# Shaping a minibinder for ArdR

The site considered here on ArdR, an antirestriction protein from Pseudomonas, poses a problem of mixed chemistry. Basic and acidic side chains lie close together, among aromatic rings and exposed backbone groups. A binder must accommodate these neighbours while making up for the water it displaces from them.

Target sequence: MQHSISDLRMIAREWRKKNEEQTGGIVCIWERSAFCWKNELRDPNHERPGVYAVLEDGQVFIAEGGDYSNGAKQWVEVAPAANKNPA

Starting minibinder, 66 residues: MSLEEIIEIVKNIKNNFKYAIYSFKDQMEDGKLPKLSKEEAQIILDILKIFHKRMEKLLKALEALQ

Modelled complex:
Amino acid sequence: MQHSISDLRMIAREWRKKNEEQTGGIVCIWERSAFCWKNELRDPNHERPGVYAVLEDGQVFIAEGGDYSNGAKQWVEVAPAANKNPA
Amino acid sequence: MSLEEIIEIVKNIKNNFKYAIYSFKDQMEDGKLPKLSKEEAQIILDILKIFHKRMEKLLKALEALQ
């Protein structure tokens, strides 16, 4: 169940390589599968708890709270934007 | 497997259709369904809504057996 931040970023990068017209926004991931893209982080109740959202800069959120029937209550940051040069 | 466990499975299937419907609606609003035309997306959305409704009916029938 628990996924490392680097795995999530890798999954989103692979999705974006296959979908180059979809710039910006968020890649939504359930377990280990990217399943959709949206133009912004919104509507946490449209996702079940445990969905990850990965932004183009590497920032990661999780859909948190609520339940499987009603969706999540909020998006919560679990990783900051990734630096492109310092590392 | 108990009737209660079957009901939970059907609830989860129904909810998965709900989330698929949200996903298609949200992407249709953003105007960026990368591999689907607008017409194809609407057809899929309509089909998902039909299955969601049928799962609701199935769930109600199963709950009536309790």

All structures and outcomes here are computed, and none has been checked by experiment. Each design is made from, and compared with, the best one so far, called the parent.

## 1. Q27D

What does Q27D do in the binder's first helix?

Predicted affinity is much lower, and the parent stays. Binder Gln27 rests against target Cys36, in a strand. A shorter, charged side chain may suit that spot poorly, but the variant cannot be placed reliably on the target, so the cause is uncertain.

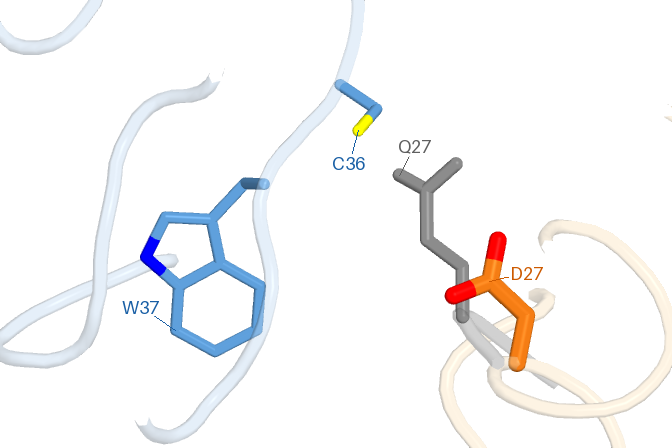
Q27D beside target Cys36 and Trp37, with the old side chain gray, the new one orange and target residues blue. Throughout, dashed lines are the polar contacts of just the one model drawn; the description keeps to bonds found in a majority of the models.

## 2. K11R and N16D

How do K11R and N16D fare together in the first helix?

The modelled interaction gets stronger, and both changes carry forward. Binder Asn16 hydrogen-bonds to target Arg48 and Tyr68. Asp16 keeps the bond to Tyr68, packs against it and forms a salt bridge with Arg48. Binder Arg11 only grazes target Ser69, where Lys11 has no steady contact. The charge pair is the likelier cause, though neither change is tested alone.

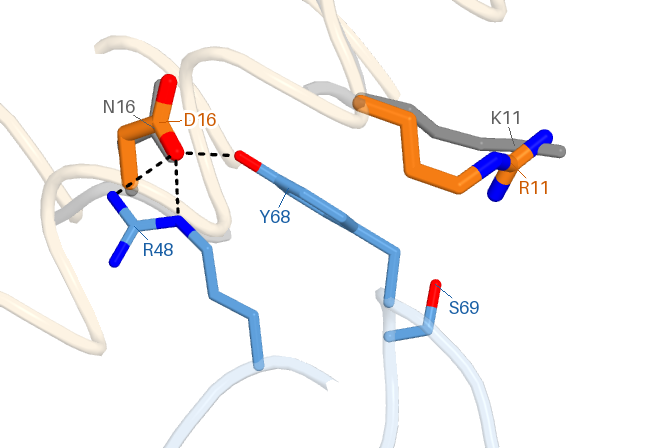
N16D and K11R with target Arg48, Tyr68 and Ser69.

## 3. E29D

Does shortening an acid late in the first helix, with E29D, matter?

Predicted affinity is about the same, so the parent is kept. Binder Glu29 forms a salt bridge with target Arg42, whereas Asp29 has no lasting target contact. That bridge appears dispensable.

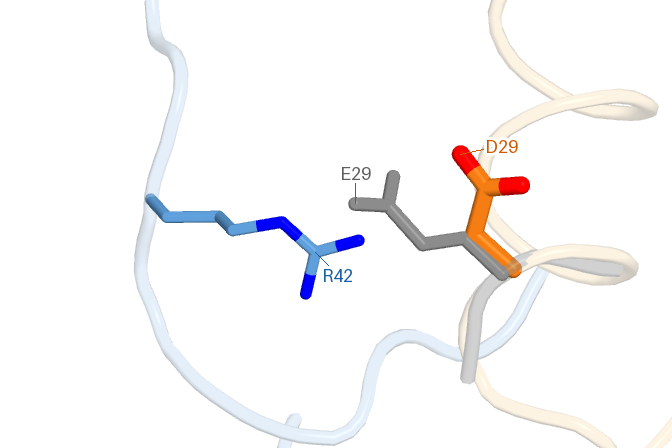
E29D with target Arg42.

## 4. Y19R

What follows when Y19R replaces a ring midway along the first helix?

The change is predicted to diminish binding and is dropped. Binder Tyr19 nestles among target His46, Glu47, Arg48, Tyr68 and Gly71, hydrogen-bonding to the backbone of Tyr68 and Gly71. Arg19 finds backbone hydrogen bonds too, but packs only against Tyr68, which loses its packing with binder Asn12 and Asp16. Polar bonds seem a poor substitute for the ring's fit.

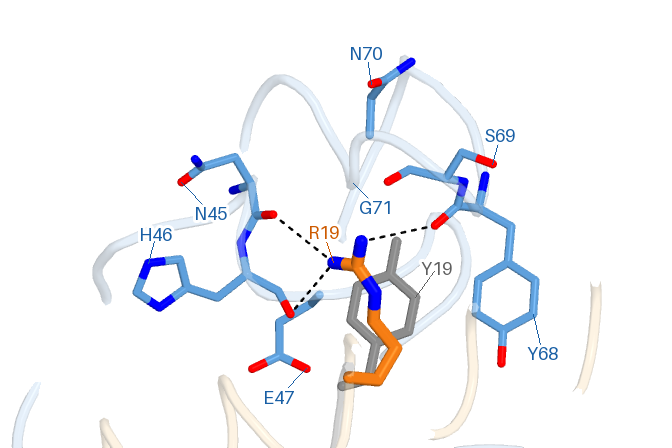
Y19R with target Asn45, His46, Glu47, Tyr68, Ser69 and Gly71.

## 5. P34V

How does the loop after the first helix respond to P34V?

The modelled interaction is essentially unchanged, and the parent remains. Binder Pro34 only brushes target Asn19, Glu21 and Gln22, and Val34 brushes Glu21, so little seems to be at stake.

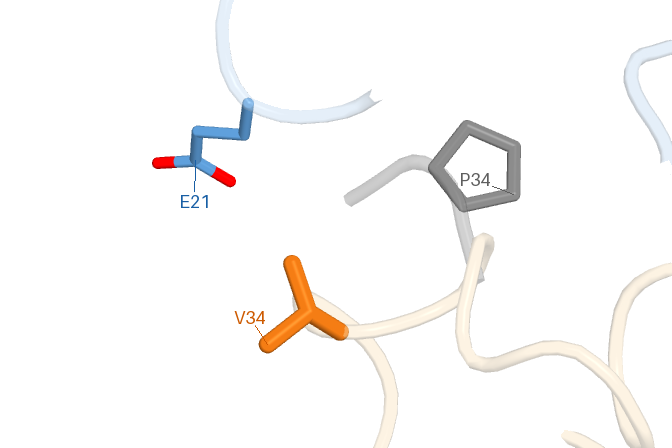
P34V near target Glu21, with the old binder laid onto the new pose.

## 6. D26P

What is the effect of D26P within the first helix?

The modelled interaction gets much weaker, so Asp26 stays. This binder aspartate forms a salt bridge with target Lys38 and hydrogen-bonds to His46; proline merely skims target Arg42. Binder Glu29 also loses its salt bridge, and Asp30 its hydrogen bonds to target Asn39. Besides removing the charge, proline may distort the helix.

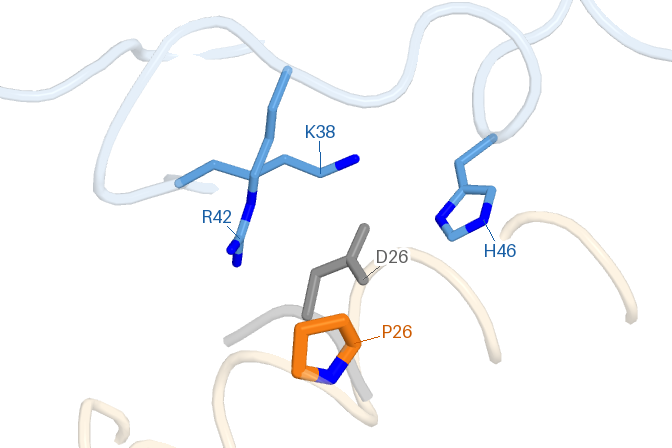
D26P with target Lys38, Arg42 and His46.

## 7. K32G

What happens when K32G removes a side chain from the binder's loop?

Predicted affinity is higher, and this design becomes the parent. Binder Lys32 lies against target Gln22 and Trp37 and hydrogen-bonds to the Glu21 backbone. Gly32 makes only glancing contact, while binder Pro34 settles against Gln22. The contacts alone hardly explain the gain; glycine's backbone freedom may let the loop sit more comfortably.

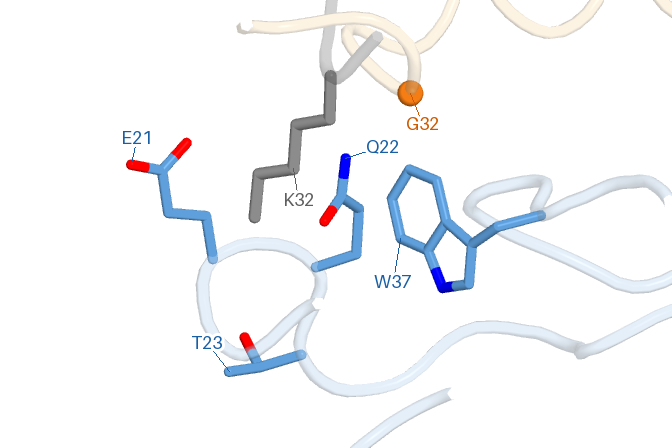
K32G with target Glu21, Gln22, Thr23 and Trp37.

## 8. N15Y, D26A and D30L

How does a more hydrophobic helix face, with N15Y, D26A and D30L, perform?

The combination is predicted to diminish binding greatly and is set aside. In the parent, binder Asn15 hydrogen-bonds to target Ser69, while binder Asp26 and Asp30 pair with target Lys38 and Arg42. The variant has no dependable placement. Losing the acids is a plausible cause, but no single change can be blamed.

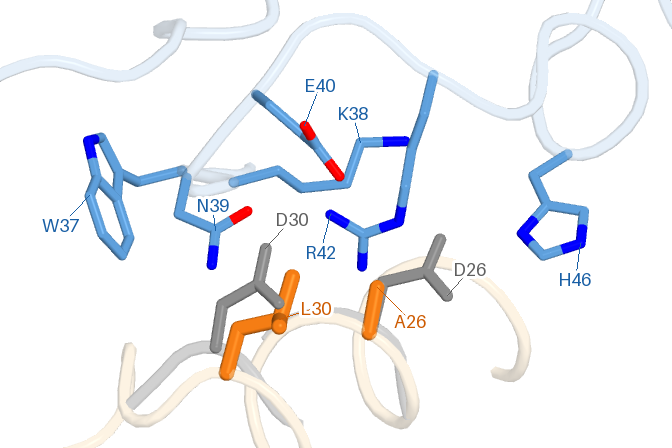
D30L and D26A laid onto the parent's pose, near target Lys38, Asn39, Arg42 and His46.

## 9. D16W, K18Q and G32N

Where do D16W and K18Q in the helix, with G32N in the loop, lead?

Predicted affinity falls sharply, and the parent stands. The changes remove the charge that pairs binder Asp16 with target Arg48, and replace binder Lys18, which bonds to the backbone of target Ser69. The loop also loses its glycine. With no trustworthy model of the complex, these effects cannot be separated.

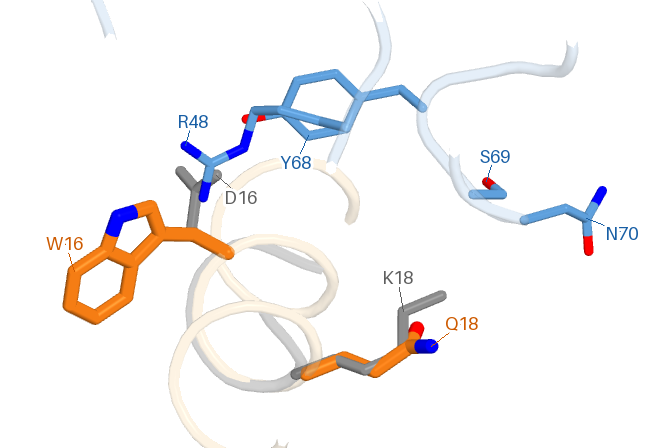
K18Q and D16W laid onto the parent's pose, near target Arg48, Tyr68, Ser69 and Asn70.

## 10. Y19D

What does Y19D do by placing an acid near target Arg48?

The modelled interaction gets weaker, and Tyr19 is retained. Binder Asp19 does form a salt bridge with Arg48, but gives up the tyrosine's broad packing and backbone hydrogen bonds. As with arginine here, a charged group apparently cannot make up for the ring.

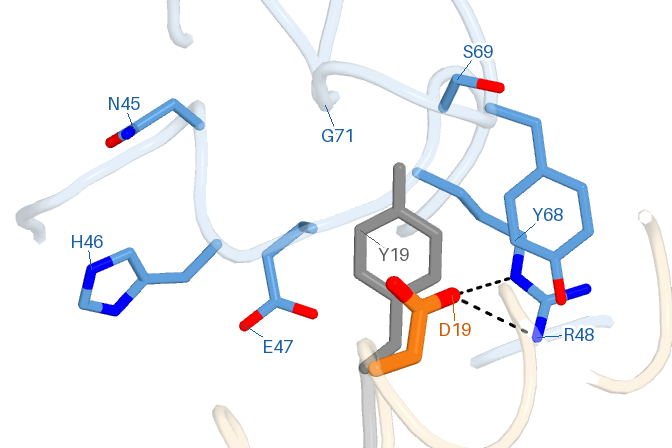
Y19D with target His46, Glu47, Arg48, Tyr68 and Gly71.

## 11. D26Y

How does trading an acid for a ring, with D26Y, turn out?

Predicted affinity is lower, so the change is discarded. Binder Tyr26 lies against target Lys38, Arg42, Asp43 and His46, and replaces a like-charge approach to Asp43 with a hydrogen bond. However, the Lys38 salt bridge disappears, and binder Asp30 loses a hydrogen bond to target Asn39. These polar links seem worth more than the added surface.

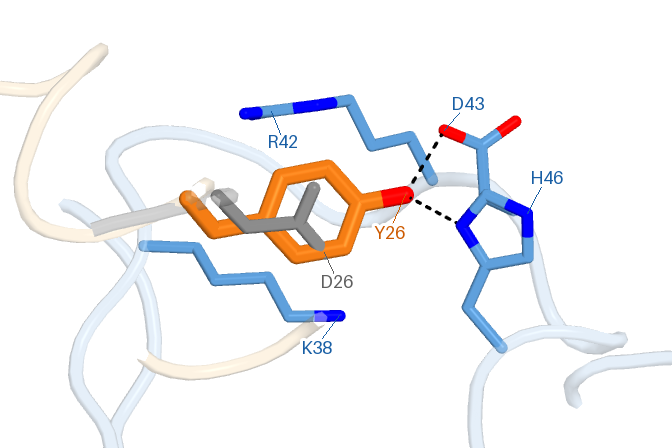
D26Y with target Lys38, Arg42, Asp43 and His46.

## 12. I6L, N12Y and F24M

What comes of combining I6L, N12Y and F24M along the first helix?

Together they are predicted to boost binding, and all enter the parent. Binder positions 6 and 24 have no steady target contact before or after. Binder Tyr12, like Asn12, leans on target Tyr68, and its ring may offer a broader surface. That is only an inference, since the other changes could act through the binder's fold.

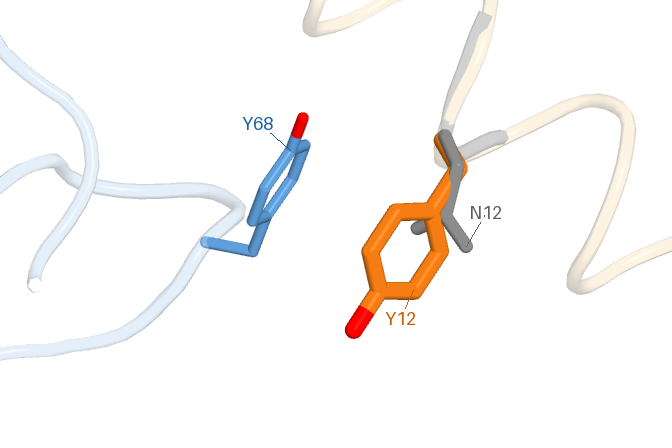
N12Y with target Tyr68.

## 13. Q27R

How does the target's strand receive the positive charge of Q27R?

The modelled interaction weakens, leaving the parent in place. Binder Gln27 touches target Cys36 and hydrogen-bonds to the Trp37 backbone. Arg27 still touches Cys36 but bonds to the backbone of target Phe35 instead. Taken with Q27D, this suggests that a neutral amide of glutamine's length fits better than either charged replacement.

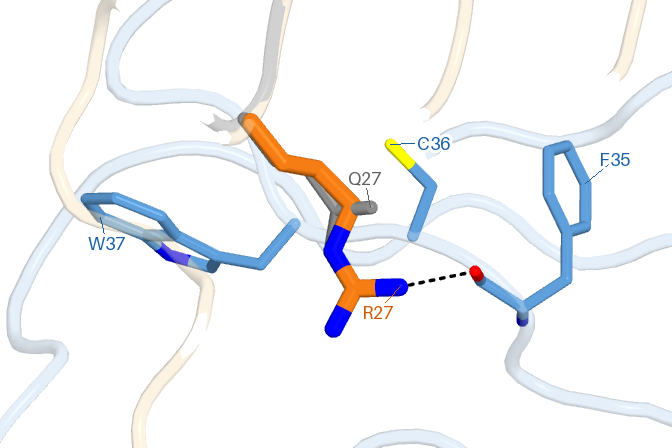
Q27R with target Phe35, Cys36 and Trp37.

## 14. Y22L and G32M

What results from Y22L in the helix and G32M in the loop?

Predicted affinity is lower, and neither change is kept. Binder Leu22 contacts target His46, as Tyr22 does, and binder Met32 adds packing against target Gln22 and Trp37. Meanwhile, binder Glu29 loses its salt bridge and Asp30 its packing with target Lys38. Either the missing ring or the bulkier loop could be responsible.

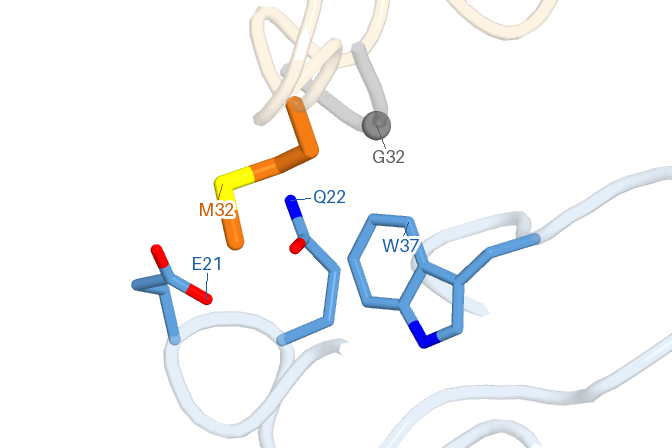
G32M with target Glu21, Gln22 and Trp37.

## 15. N15S

Does a smaller polar residue in the helix, from N15S, alter the picture?

Predicted binding holds about level, and the parent continues. Binder Ser15 still sits against target Tyr68 but lacks the hydrogen bond that Asn15 makes to target Ser69. That bond probably contributes little.

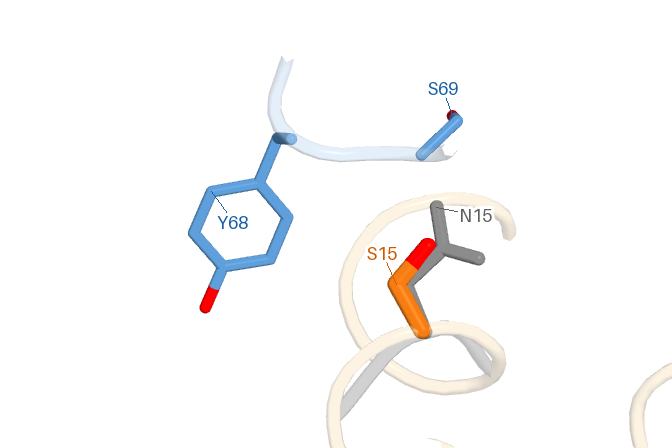
N15S with target Tyr68 and Ser69.

## 16. N15Y, Y19T and G32Y

What if N15Y, Y19T and G32Y redistribute the binder's tyrosines?

The modelled interaction becomes far weaker, and the design is dropped. Binder Tyr15 reaches target Glu47, Arg48, Tyr68 and Gly71, much of the patch that Tyr19 covers in the parent, while Thr19 scarcely meets the target. Binder Tyr32 packs against target Trp15, Gln22 and Trp37. Losing Tyr19 probably contributes, given the single changes there, but the new rings may carry costs too.

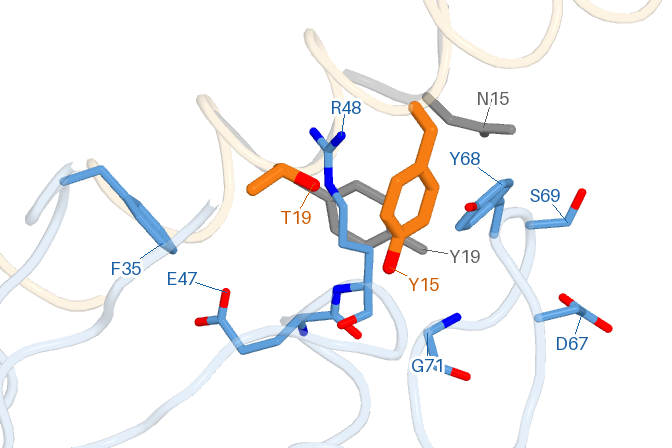
Y19T and N15Y with target Phe35, Glu47, Arg48, Tyr68, Ser69 and Gly71.

## 17. D30N and G32N

How do D30N and G32N behave where the helix meets the loop?

Predicted affinity is much lower, so the parent is unchanged. Binder Asp30 forms a salt bridge with target Arg42 and hydrogen-bonds to Asn39, whereas Asn30 just grazes Arg42. Binder Asp26 switches from target Lys38 to Arg42 and releases His46. Binder Asn32 meets target Trp37 but lacks glycine's backbone bond to Gln22. The lost charge may unsettle this network, though the loop change could share the blame.

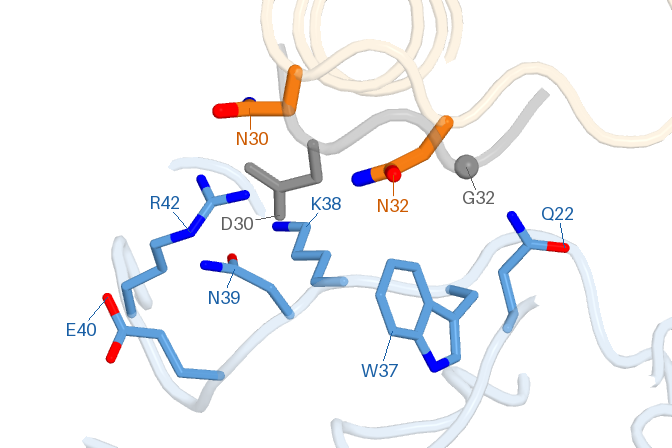
D30N and G32N with target Gln22, Trp37, Lys38, Asn39 and Arg42.

## 18. D26E and K35H

What do D26E in the helix and K35H in the loop bring?

The modelled interaction is about as strong as before, and neither change is adopted. Binder Glu26 preserves the salt bridge to target Lys38 and the hydrogen bond to His46. Binder His35 hydrogen-bonds to target Asn19, which Lys35 only brushes. Unless the changes offset each other, charge seems to matter more than length at position 26.

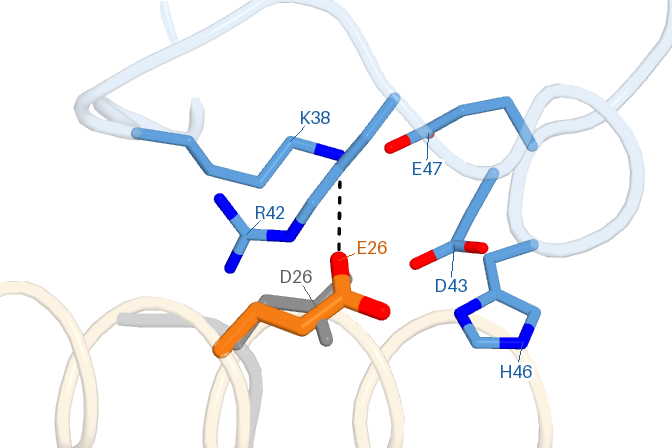
D26E with target Lys38, Arg42, Asp43, His46 and Glu47.

## What ArdR wants from a binder

The best overall is design 12, which carries I6L, K11R, N12Y, N16D, F24M and K32G. Its predicted affinity is much higher than that of the start, and its interface is modelled with confidence.

Final sequence: MSLEELIEIVRYIKNDFKYAIYSMKDQMEDGGLPKLSKEEAQIILDILKIFHKRMEKLLKALEALQ

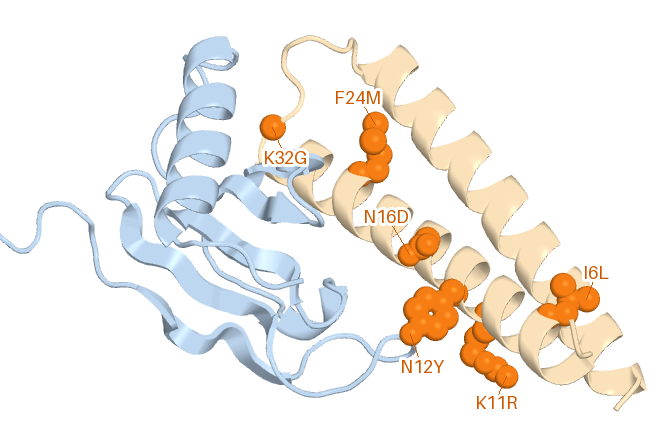
The whole final complex, with the target pale blue, the binder pale orange and side chains that differ from the start as orange spheres.

The predictions favor a helix that serves two neighbouring patches. At the first, binder Tyr19 fits between the target's His46 to Arg48 stretch and its Tyr68 loop. An aspartate at binder position 16 pairs with target Arg48, and tyrosines at binder positions 12 and 22 rest against target Tyr68 and His46, although support for these three comes only from combined changes.

At the second patch, the predictions favor acids at binder positions 26 and 30, facing target Lys38 and Arg42, and a neutral glutamine at 27 against the target's strand. Glycine is preferred at 32 in the binder's adjoining loop, while positions 15, 29 and 34 tolerate the modest changes tried.

The predictions argue against a charge at binder position 19 or 27, proline at 26, and removal of the acids at 16, 26 and 30. Extra contact from a bulky residue is not expected to help when it comes at the cost of Tyr19 or those charge pairs.